The target is a DUF5348 domain-containing protein from Thermoanaerobacterium: MEVINGFVKWNYETDRYNIGGYDLHSGDFVDLWDNWSLRWICGRVEFRDGRYVLLTIDKEIKEFSLNQKAKFYNI

The starting design is a 94-residue minibinder: RLDFLYELPPDIGIVIFIVIWDAVQIVEEEAPDAPFEEKLKVALEAIEEVMEDLNEKYGGNPKKVAFNLSEEERKEIVEIANKHADKLLKEVFN

Here is the predicted structure of the unmutated complex.
């Protein structure tokens, strides 16, 4: 398993978010760094209402922000 | 609340997160309207089964190397998940 550190980008060729050169797909696990709380927020990538979001374990929806510090778990 | 995961090796921490994630889904499918005590019971019973299901589904799969775990590693993951489950499920279901 590989932990990929990077920043959230948008891949216009695939219409997907990308972290560290890896396009994200529904079901992928990602950590987003929340600058406000100074914590990692872990969740699963989901496609909802026409967009990709991060769904946390307690069912909160977190939006991806471009250039947000993030980790992708290449399992 | 989930800070303990980041004190573990990342390949172990993420597997624990996934096991708990799937156990929560099982509770929501099997006992969505149950009181917390019943939800916790269902989740705790599910953790070992979820670990085995993930190992069967993804074990030996080159794309899912994180789930190619020894029996000892699987038992450790179940033990850690059980240790933290009560606190985590209170945050999820309460």
């Amino acid at each position: 398993m590989e932990v990929i550190n990077g920043f959230v980008k948008w891949n216009y060729e695939t219409d997907r978010y990308n972290i560290g050169g890896y396009d994200l797909h529904s079901g992928d696990f990602v950590d987003l760094w929340d600058n406000w709380s100074l914590r990692w927020i872990c969740g699963r990538v989901e496609f909802r209402d026409g967009r990709y979001v991060l769904l946390t374990i307690d069912k909160e929806i977190k939006e991806f922000s471009l250039n947000q510090k993030a980790k992708f778990y290449n399992i | 609340r989930l800070d303990f995961l980041y004190e573990l090796p990342p390949d172990i921490g993420i597997v624990i997160f996934i096991v708990i994630w799937d156990a929560v889904q099982i509770v929501e499918e099997e006992a969505p309207d149950a009181p917390f005590e019943e939800k916790l019971k269902v989740a705790l019973e599910a953790i070992e089964e979820v670990m085995e299901d993930l190992n069967e589904k993804y074990g030996g799969n080159p794309k899912k190397v994180a789930f190619n775990l020894s029996e000892e590693e699987r038992k450790e993951i179940v033990e850690i998940a059980n240790k933290h489950a009560d606190k985590l499920l209170k945050e999820v279901f309460n």

The site spans the target's strands and neighbouring loops, with nonpolar Met1, Phe29, Ile57 and Ile75 alongside charged Arg39, Asp58 and Lys59. The binder meets it mainly through helix 2. All structures and outcomes here are computed by prediction rather than measured. Each round mutates the parent, the best binder so far, and residues belong to the binder unless assigned to the target.

Problem 1. With Pro10 mutated to Leu, would the binder hold the target more firmly?

Solution. No, far less firmly, the prediction says. Pro10, in helix 2, only grazes target Met1, Val3 and Tyr73, yet the Leu variant cannot be placed reliably. Proline's rigid ring may matter for shaping the start of the helix. The parent stays.

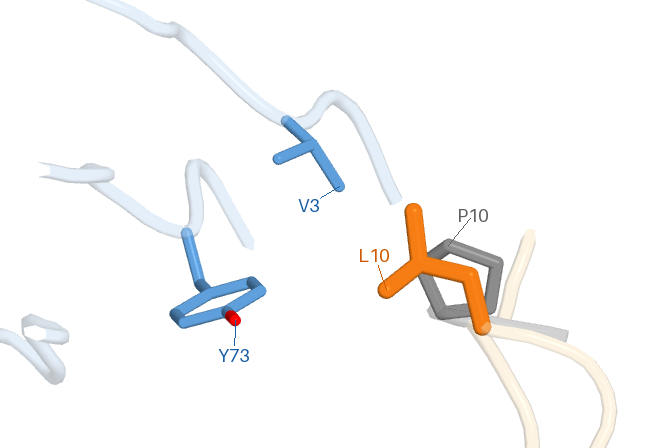
Pro10 to Leu, with the old side chain gray, the new one orange, and target Val3 and Tyr73 blue. Only one of the repeated predictions is pictured each time, with dashes for its possible hydrogen bonds; the text counts only contacts that most of the models share.

Problem 2. Predict the consequence of Asp11 to Arg for target engagement.

Solution. Probably much stronger engagement. Both side chains rest against target Met1 from helix 2, so the contacts do not explain the gain, though the reversed charge may suit the wider electrostatic surroundings. This variant becomes the parent.

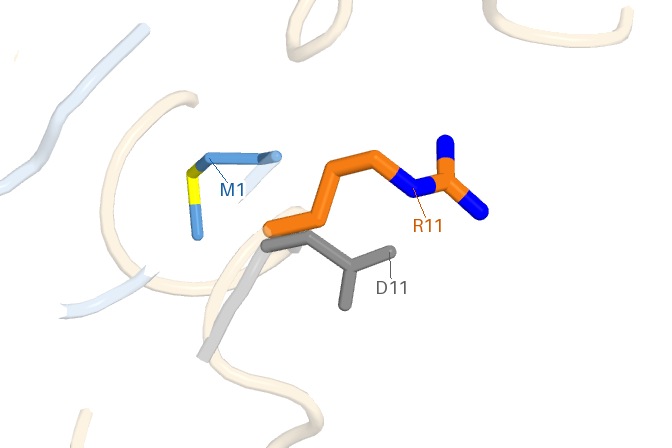
Asp11 to Arg beside target Met1.

Problem 3. Is binding stronger or weaker after Ile14 to Leu?

Solution. Far weaker, as modelled, so Ile14 stays. Either isomer in this helix 2 position meets target Met1, Phe29 and Tyr73. With Leu, however, Phe17 loses target Gly43 and Phe67 loses target Ile75. Moving the side chain's branch point may disturb a close fit.

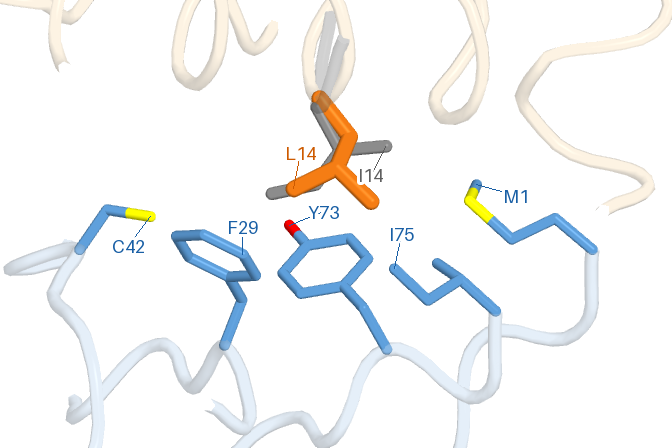
Ile14 to Leu among target Met1, Phe29, Tyr73 and Ile75.

Problem 4. What does Trp21 to Val do to affinity?

Solution. It sharply lowers predicted affinity and is dropped. Trp21 reaches from helix 2 across target Arg44, Leu55, Thr56 and Ile57. The variant has no dependable bound arrangement, plausibly because little valine cannot cover the surface that the broad indole does.

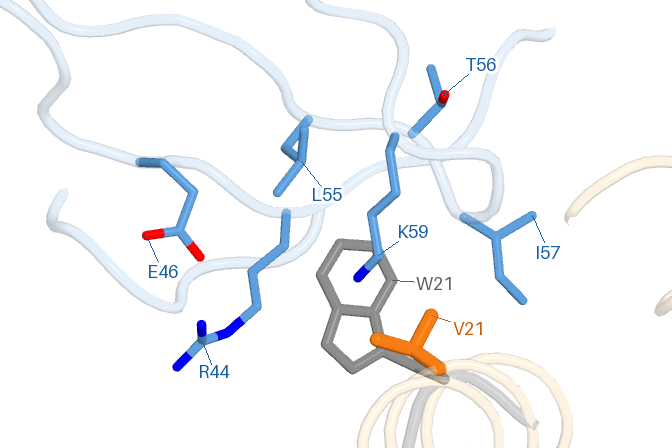
Trp21 to Val, laid onto the parent's pose, near target Arg44, Leu55, Thr56 and Ile57.

Problem 5. Would Phe17 to Lys together with Lys64 to Tyr give a firmer hold?

Solution. No, a much looser one is predicted, and neither is kept. In the parent, Phe17 of helix 2 lies against target Phe29, Cys42, Gly43 and Ile57, while loop residue Lys64 meets target Ile75. The variant's placement is uncertain. Burying a charge in that largely nonpolar patch could be costly, but the two effects cannot be separated.

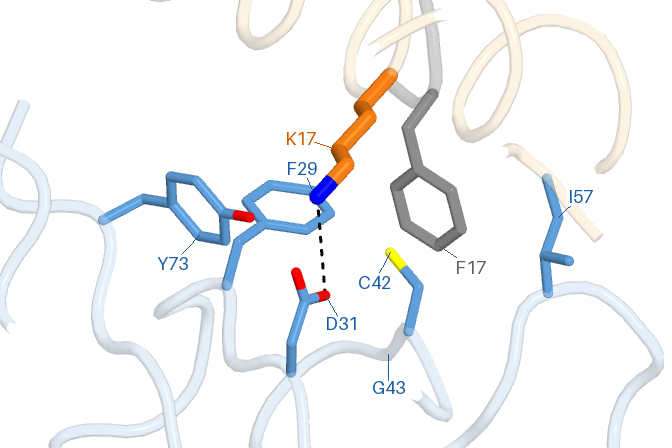
Phe17 to Lys with target Phe29, Cys42, Gly43 and Ile57.

Problem 6. How should engagement respond to Ile14 to Tyr plus Ala66 to Val?

Solution. It is expected to fall steeply, so the parent stands. Ile14 fits against target Met1, Phe29 and Tyr73, and loop residue Ala66 against target Met1 and Ile75. No convincing complex emerges with both enlarged, and either could crowd this region.

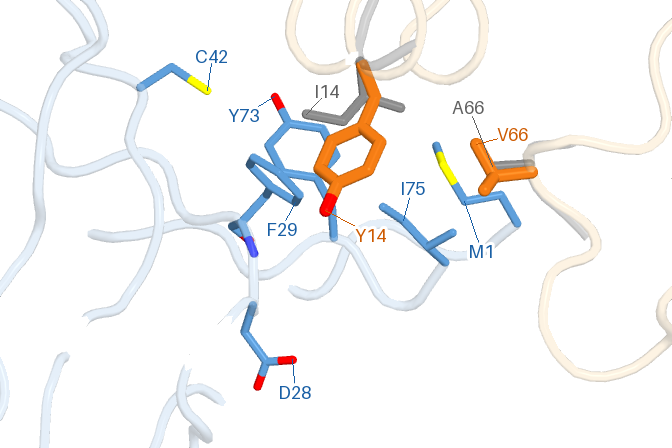
Ile14 to Tyr and Ala66 to Val, laid onto the parent's pose, near target Met1, Phe29, Tyr73 and Ile75.

Problem 7. Pick the word for binding after Arg1 to Asp: stronger or weaker?

Solution. Stronger, by prediction. At the parent's N-terminus, Arg1 just brushes target Arg39, another positive side chain. Asp1 forms a salt bridge with it, and this charge pairing is the likely benefit. The new parent carries Asp1 and Arg11.

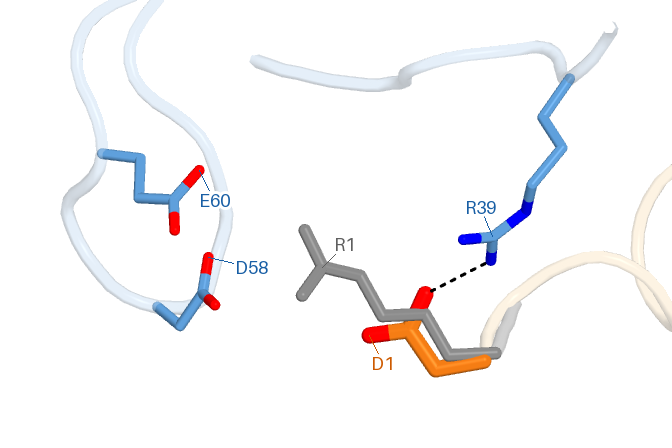
Arg1 to Asp with target Arg39, Asp58 and Glu60.

Problem 8. What happens to affinity with Leu2 to Tyr?

Solution. Computed affinity falls, and Leu2 stays. In the N-terminal loop, Leu2 hardly reaches target Ile57. Tyr2 lies against target Ile41, Cys42 and Ile57 and hydrogen bonds to the backbone of that cysteine. Elsewhere, Ala66 gains target Met1 while Tyr58 loses target Phe29. The contacts give no clear reason for the decline: a fuller interface need not be a better one.

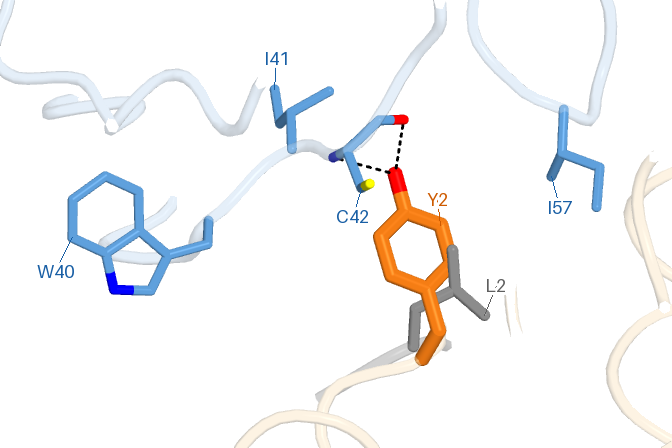
Leu2 to Tyr beside target Trp40, Ile41, Cys42 and Ile57.

Problem 9. Given Leu2 to Lys and Ile14 to Ala, would the binder grip more firmly?

Solution. No, its modelled grip is far weaker, and both are discarded. Leu2 is marginal to the parent's interface, whereas Ile14 nestles against target Met1, Phe29 and Tyr73. Alanine could leave a hollow there, but with paired mutations and no trustworthy pose, that remains a guess.

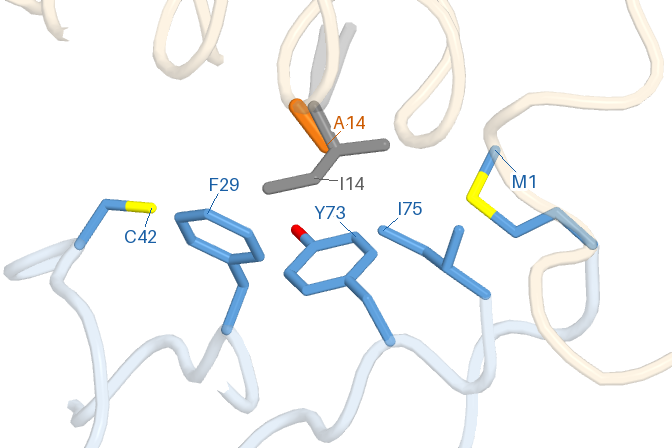
Ile14 to Ala, laid onto the parent's pose, near target Met1, Phe29 and Tyr73.

Problem 10. Predict the effect of Trp21 to Tyr on engagement.

Solution. Probably weaker engagement, so Trp21 remains. Tyr21 still lies against target Arg44, Thr56 and Ile57, but trades packing against target Leu55 for a hydrogen bond to its backbone. The penalty is milder than with valine, suggesting that a smaller aromatic ring does part of the indole's job.

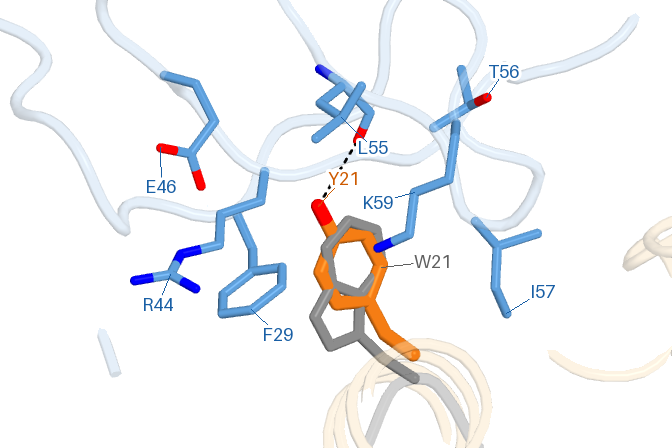
Trp21 to Tyr with target Arg44, Leu55, Thr56 and Ile57.

Problem 11. Stronger or weaker: which describes binding with Asp3 to Asn and Phe17 to Met?

Solution. Much weaker in the prediction, leaving the parent in place. Asp3, in helix 1, forms a salt bridge with target Arg39, and Phe17 covers the patch around target Phe29. The variant finds no reliable position. Losing the charge, the flat ring or both could be responsible.

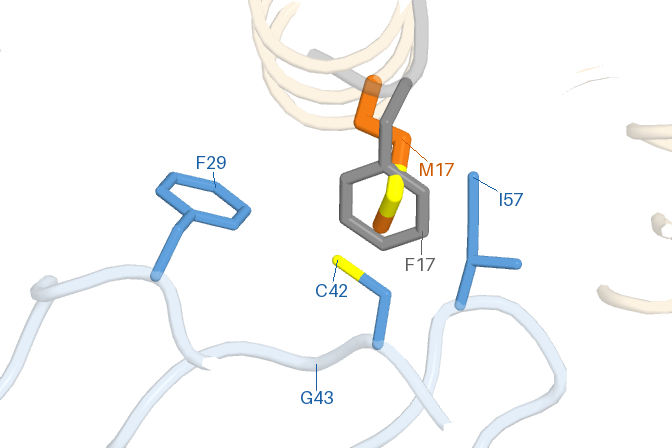
Phe17 to Met among target Phe29, Cys42, Gly43 and Ile57.

Problem 12. What does Asp1 to Pro do to affinity?

Solution. It lowers the expected affinity, so Asp1 is retained. Uncharged Pro1 only skims target Arg39, and the salt bridge disappears. Together with round 7, this suggests that negative charge is what helps here.

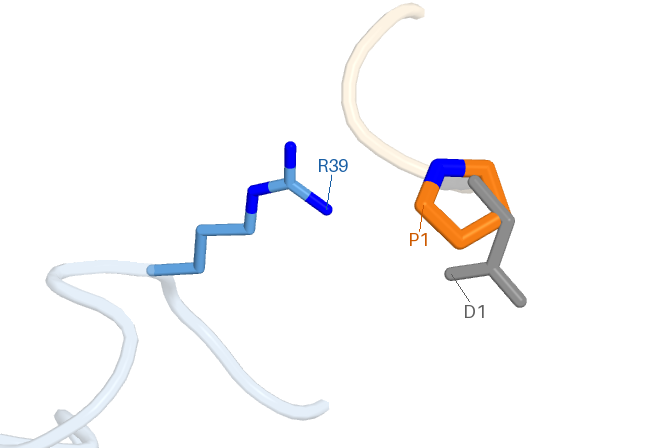
Asp1 to Pro beside target Arg39.

Problem 13. Would Glu28 to Arg tighten the binder's hold?

Solution. No, the predicted hold is about as firm as before, and the parent stays. Glu28, in helix 2, forms a salt bridge with target Lys59. Arg28 puts a like charge against that lysine but hydrogen bonds to the backbone of target Ile57. Among other shifts, Val65 gains a backbone hydrogen bond with target Ile75, and Phe17 loses target Ile57. Gains and losses may cancel.

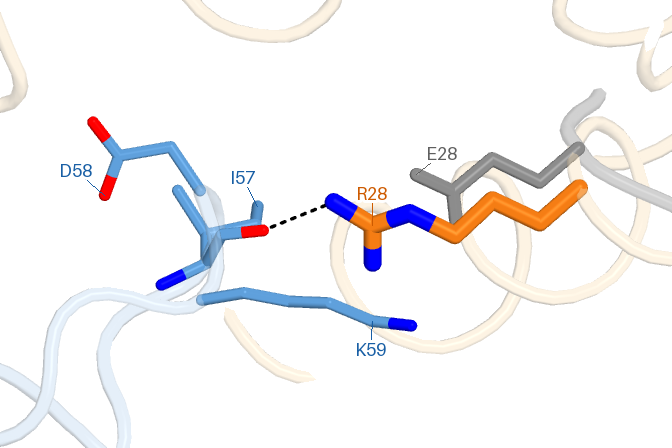
Glu28 to Arg with target Ile57, Asp58 and Lys59.

Problem 14. Forecast engagement when Pro10 to Leu accompanies Trp21 to Glu.

Solution. Probably far weaker engagement, and neither is carried forward. Pro10 touches target Val3 in this parent, and Trp21 spans target Arg44, Leu55, Thr56 and Ile57. The variant's binding geometry is unresolved. Leu10 alone is damaging in round 1, so this round cannot tell us what Glu21 costs.

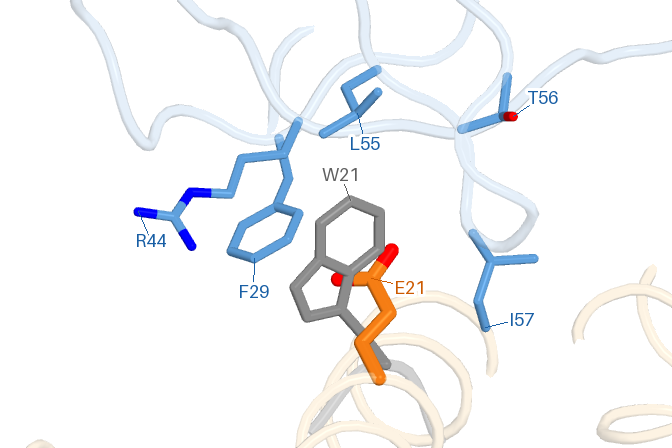
Trp21 to Glu, laid onto the parent's pose, near target Arg44, Leu55, Thr56 and Ile57.

Problem 15. Is binding stronger or weaker with Asp3 to Ser and Val65 to Phe?

Solution. Weaker, as computed, so the parent continues. Ser3 makes no lasting contact in place of the salt bridge to target Arg39. In the loop, Phe65 merely grazes target Met1, as Val65 does. The lost charge pair is a plausible cause, though neither mutation is tested alone.

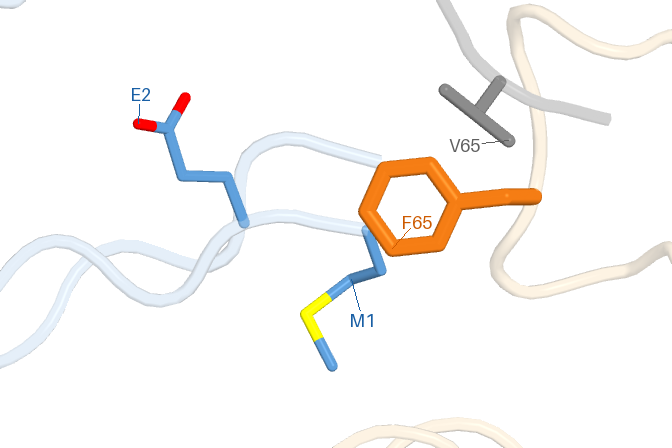
Val65 to Phe, with the parent laid onto the new pose, near target Met1 and Glu2.

Problem 16. What do Ile20 to Trp and Gln25 to Trp do to affinity?

Solution. Nothing meaningful: predicted affinity holds steady, and the parent is kept. Along helix 2, Trp20 has less contact with target Ile57 than Ile20 does, and Trp25 replaces a hydrogen bond to target Lys59 with packing. Meanwhile, Leu88 of helix 4 reaches target Ile57, and Val65 gains a backbone hydrogen bond with target Ile75. These exchanges may balance out.

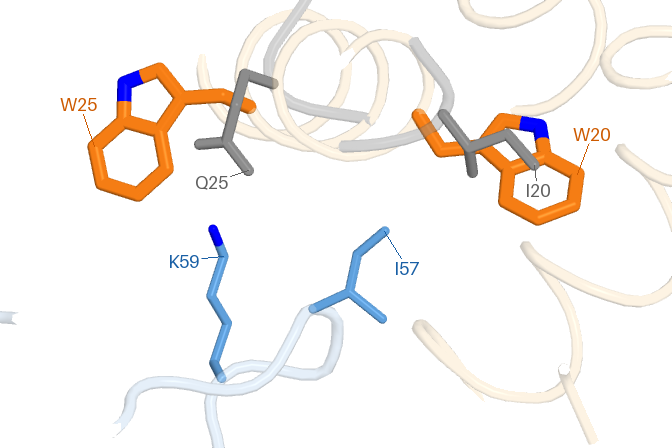
Ile20 to Trp and Gln25 to Trp beside target Ile57 and Lys59.

Problem 17. With Leu2 mutated to Asp, would the binder hold on more firmly?

Solution. No, less firmly by prediction, so Leu2 stays. A faint contact with target Ile57 gives way to a faint one with target Arg39, without a salt bridge. The contacts do not explain why Leu outranks both Asp and Tyr.

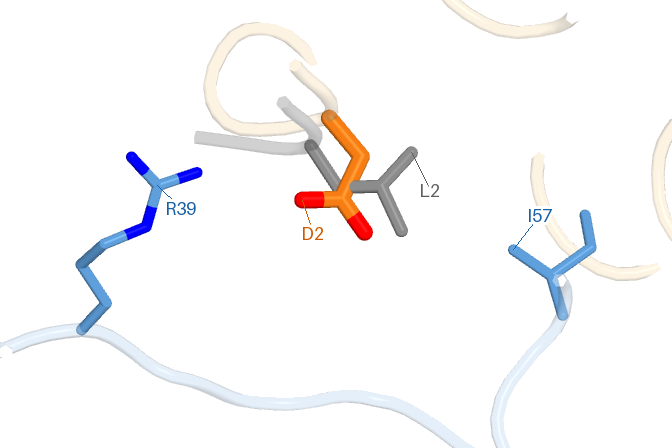
Leu2 to Asp with target Arg39 and Ile57.

Problem 18. Predict the consequence of Ile20 to Trp with Val65 to Pro for engagement.

Solution. Probably stronger engagement, and both are kept. Where Val65 scarcely reaches target Met1, Pro65 settles against target Met1 and Ile75. Ala66 regains the former and makes a backbone hydrogen bond with the latter. Trp20 again eases off target Ile57 as Leu88 meets it. Phe67 loses target Ile75, and Tyr58 loses target Phe29, as it does in weaker and unchanged variants too. Proline may steady the loop in a useful shape, but neither mutation is isolated, so the credit belongs to the pair.

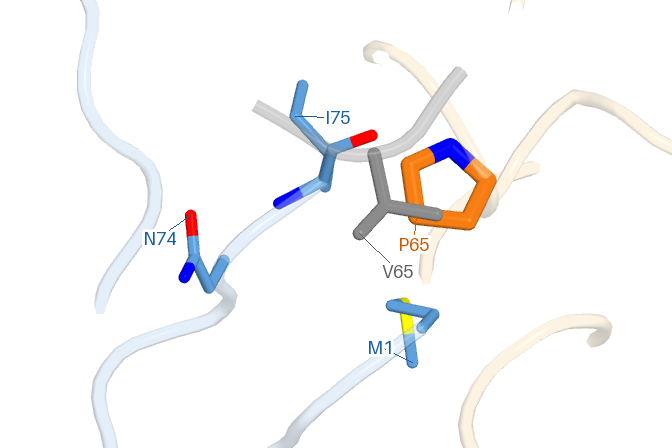
Val65 to Pro with target Met1, Asn74 and Ile75.

The best design combines Arg1 to Asp, Asp11 to Arg, Ile20 to Trp and Val65 to Pro, and its predicted binding ranks far above that of the start: DLDFLYELPPRIGIVIFIVWWDAVQIVEEEAPDAPFEEKLKVALEAIEEVMEDLNEKYGGNPKKPAFNLSEEERKEIVEIANKHADKLLKEVFN

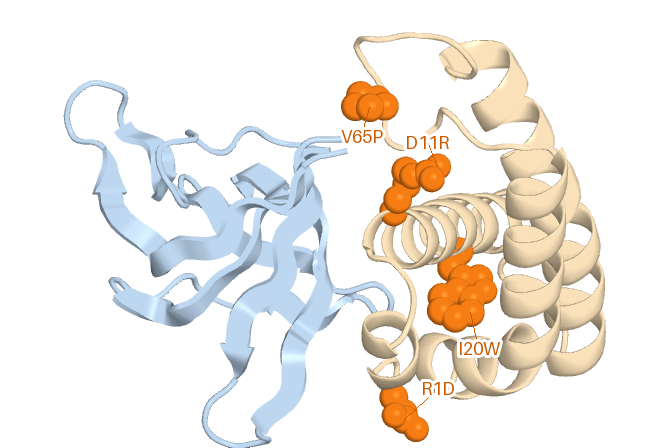
The final complex, with the target pale blue, the binder pale orange and side chains that differ from the start as orange spheres.

What, then, does this target want? The predictions favor a closely fitted nonpolar face on helix 2: Ile14 against target Met1, Phe29 and Tyr73, Phe17 over target Phe29, Cys42 and Gly43, and broad Trp21 across target Arg44 and Leu55 through Ile57. Single mutations support Ile14 and Trp21, while the case for Phe17 rests on paired ones. Near the start of that helix, the predictions favor Pro10 over Leu and Arg11 over Asp.

Around this core, the predictions favor acidic residues at positions 1 and 3 facing target Arg39, with the clearer evidence at position 1, and Leu between them. They also favor Pro65 together with Trp20, with the loop lying against target Met1 and Ile75. The salt bridge to target Lys59 appears negotiable. The predictions argue against shrinking or reshaping the core side chains, putting charges in their place, or assuming that extra contacts will strengthen predicted binding.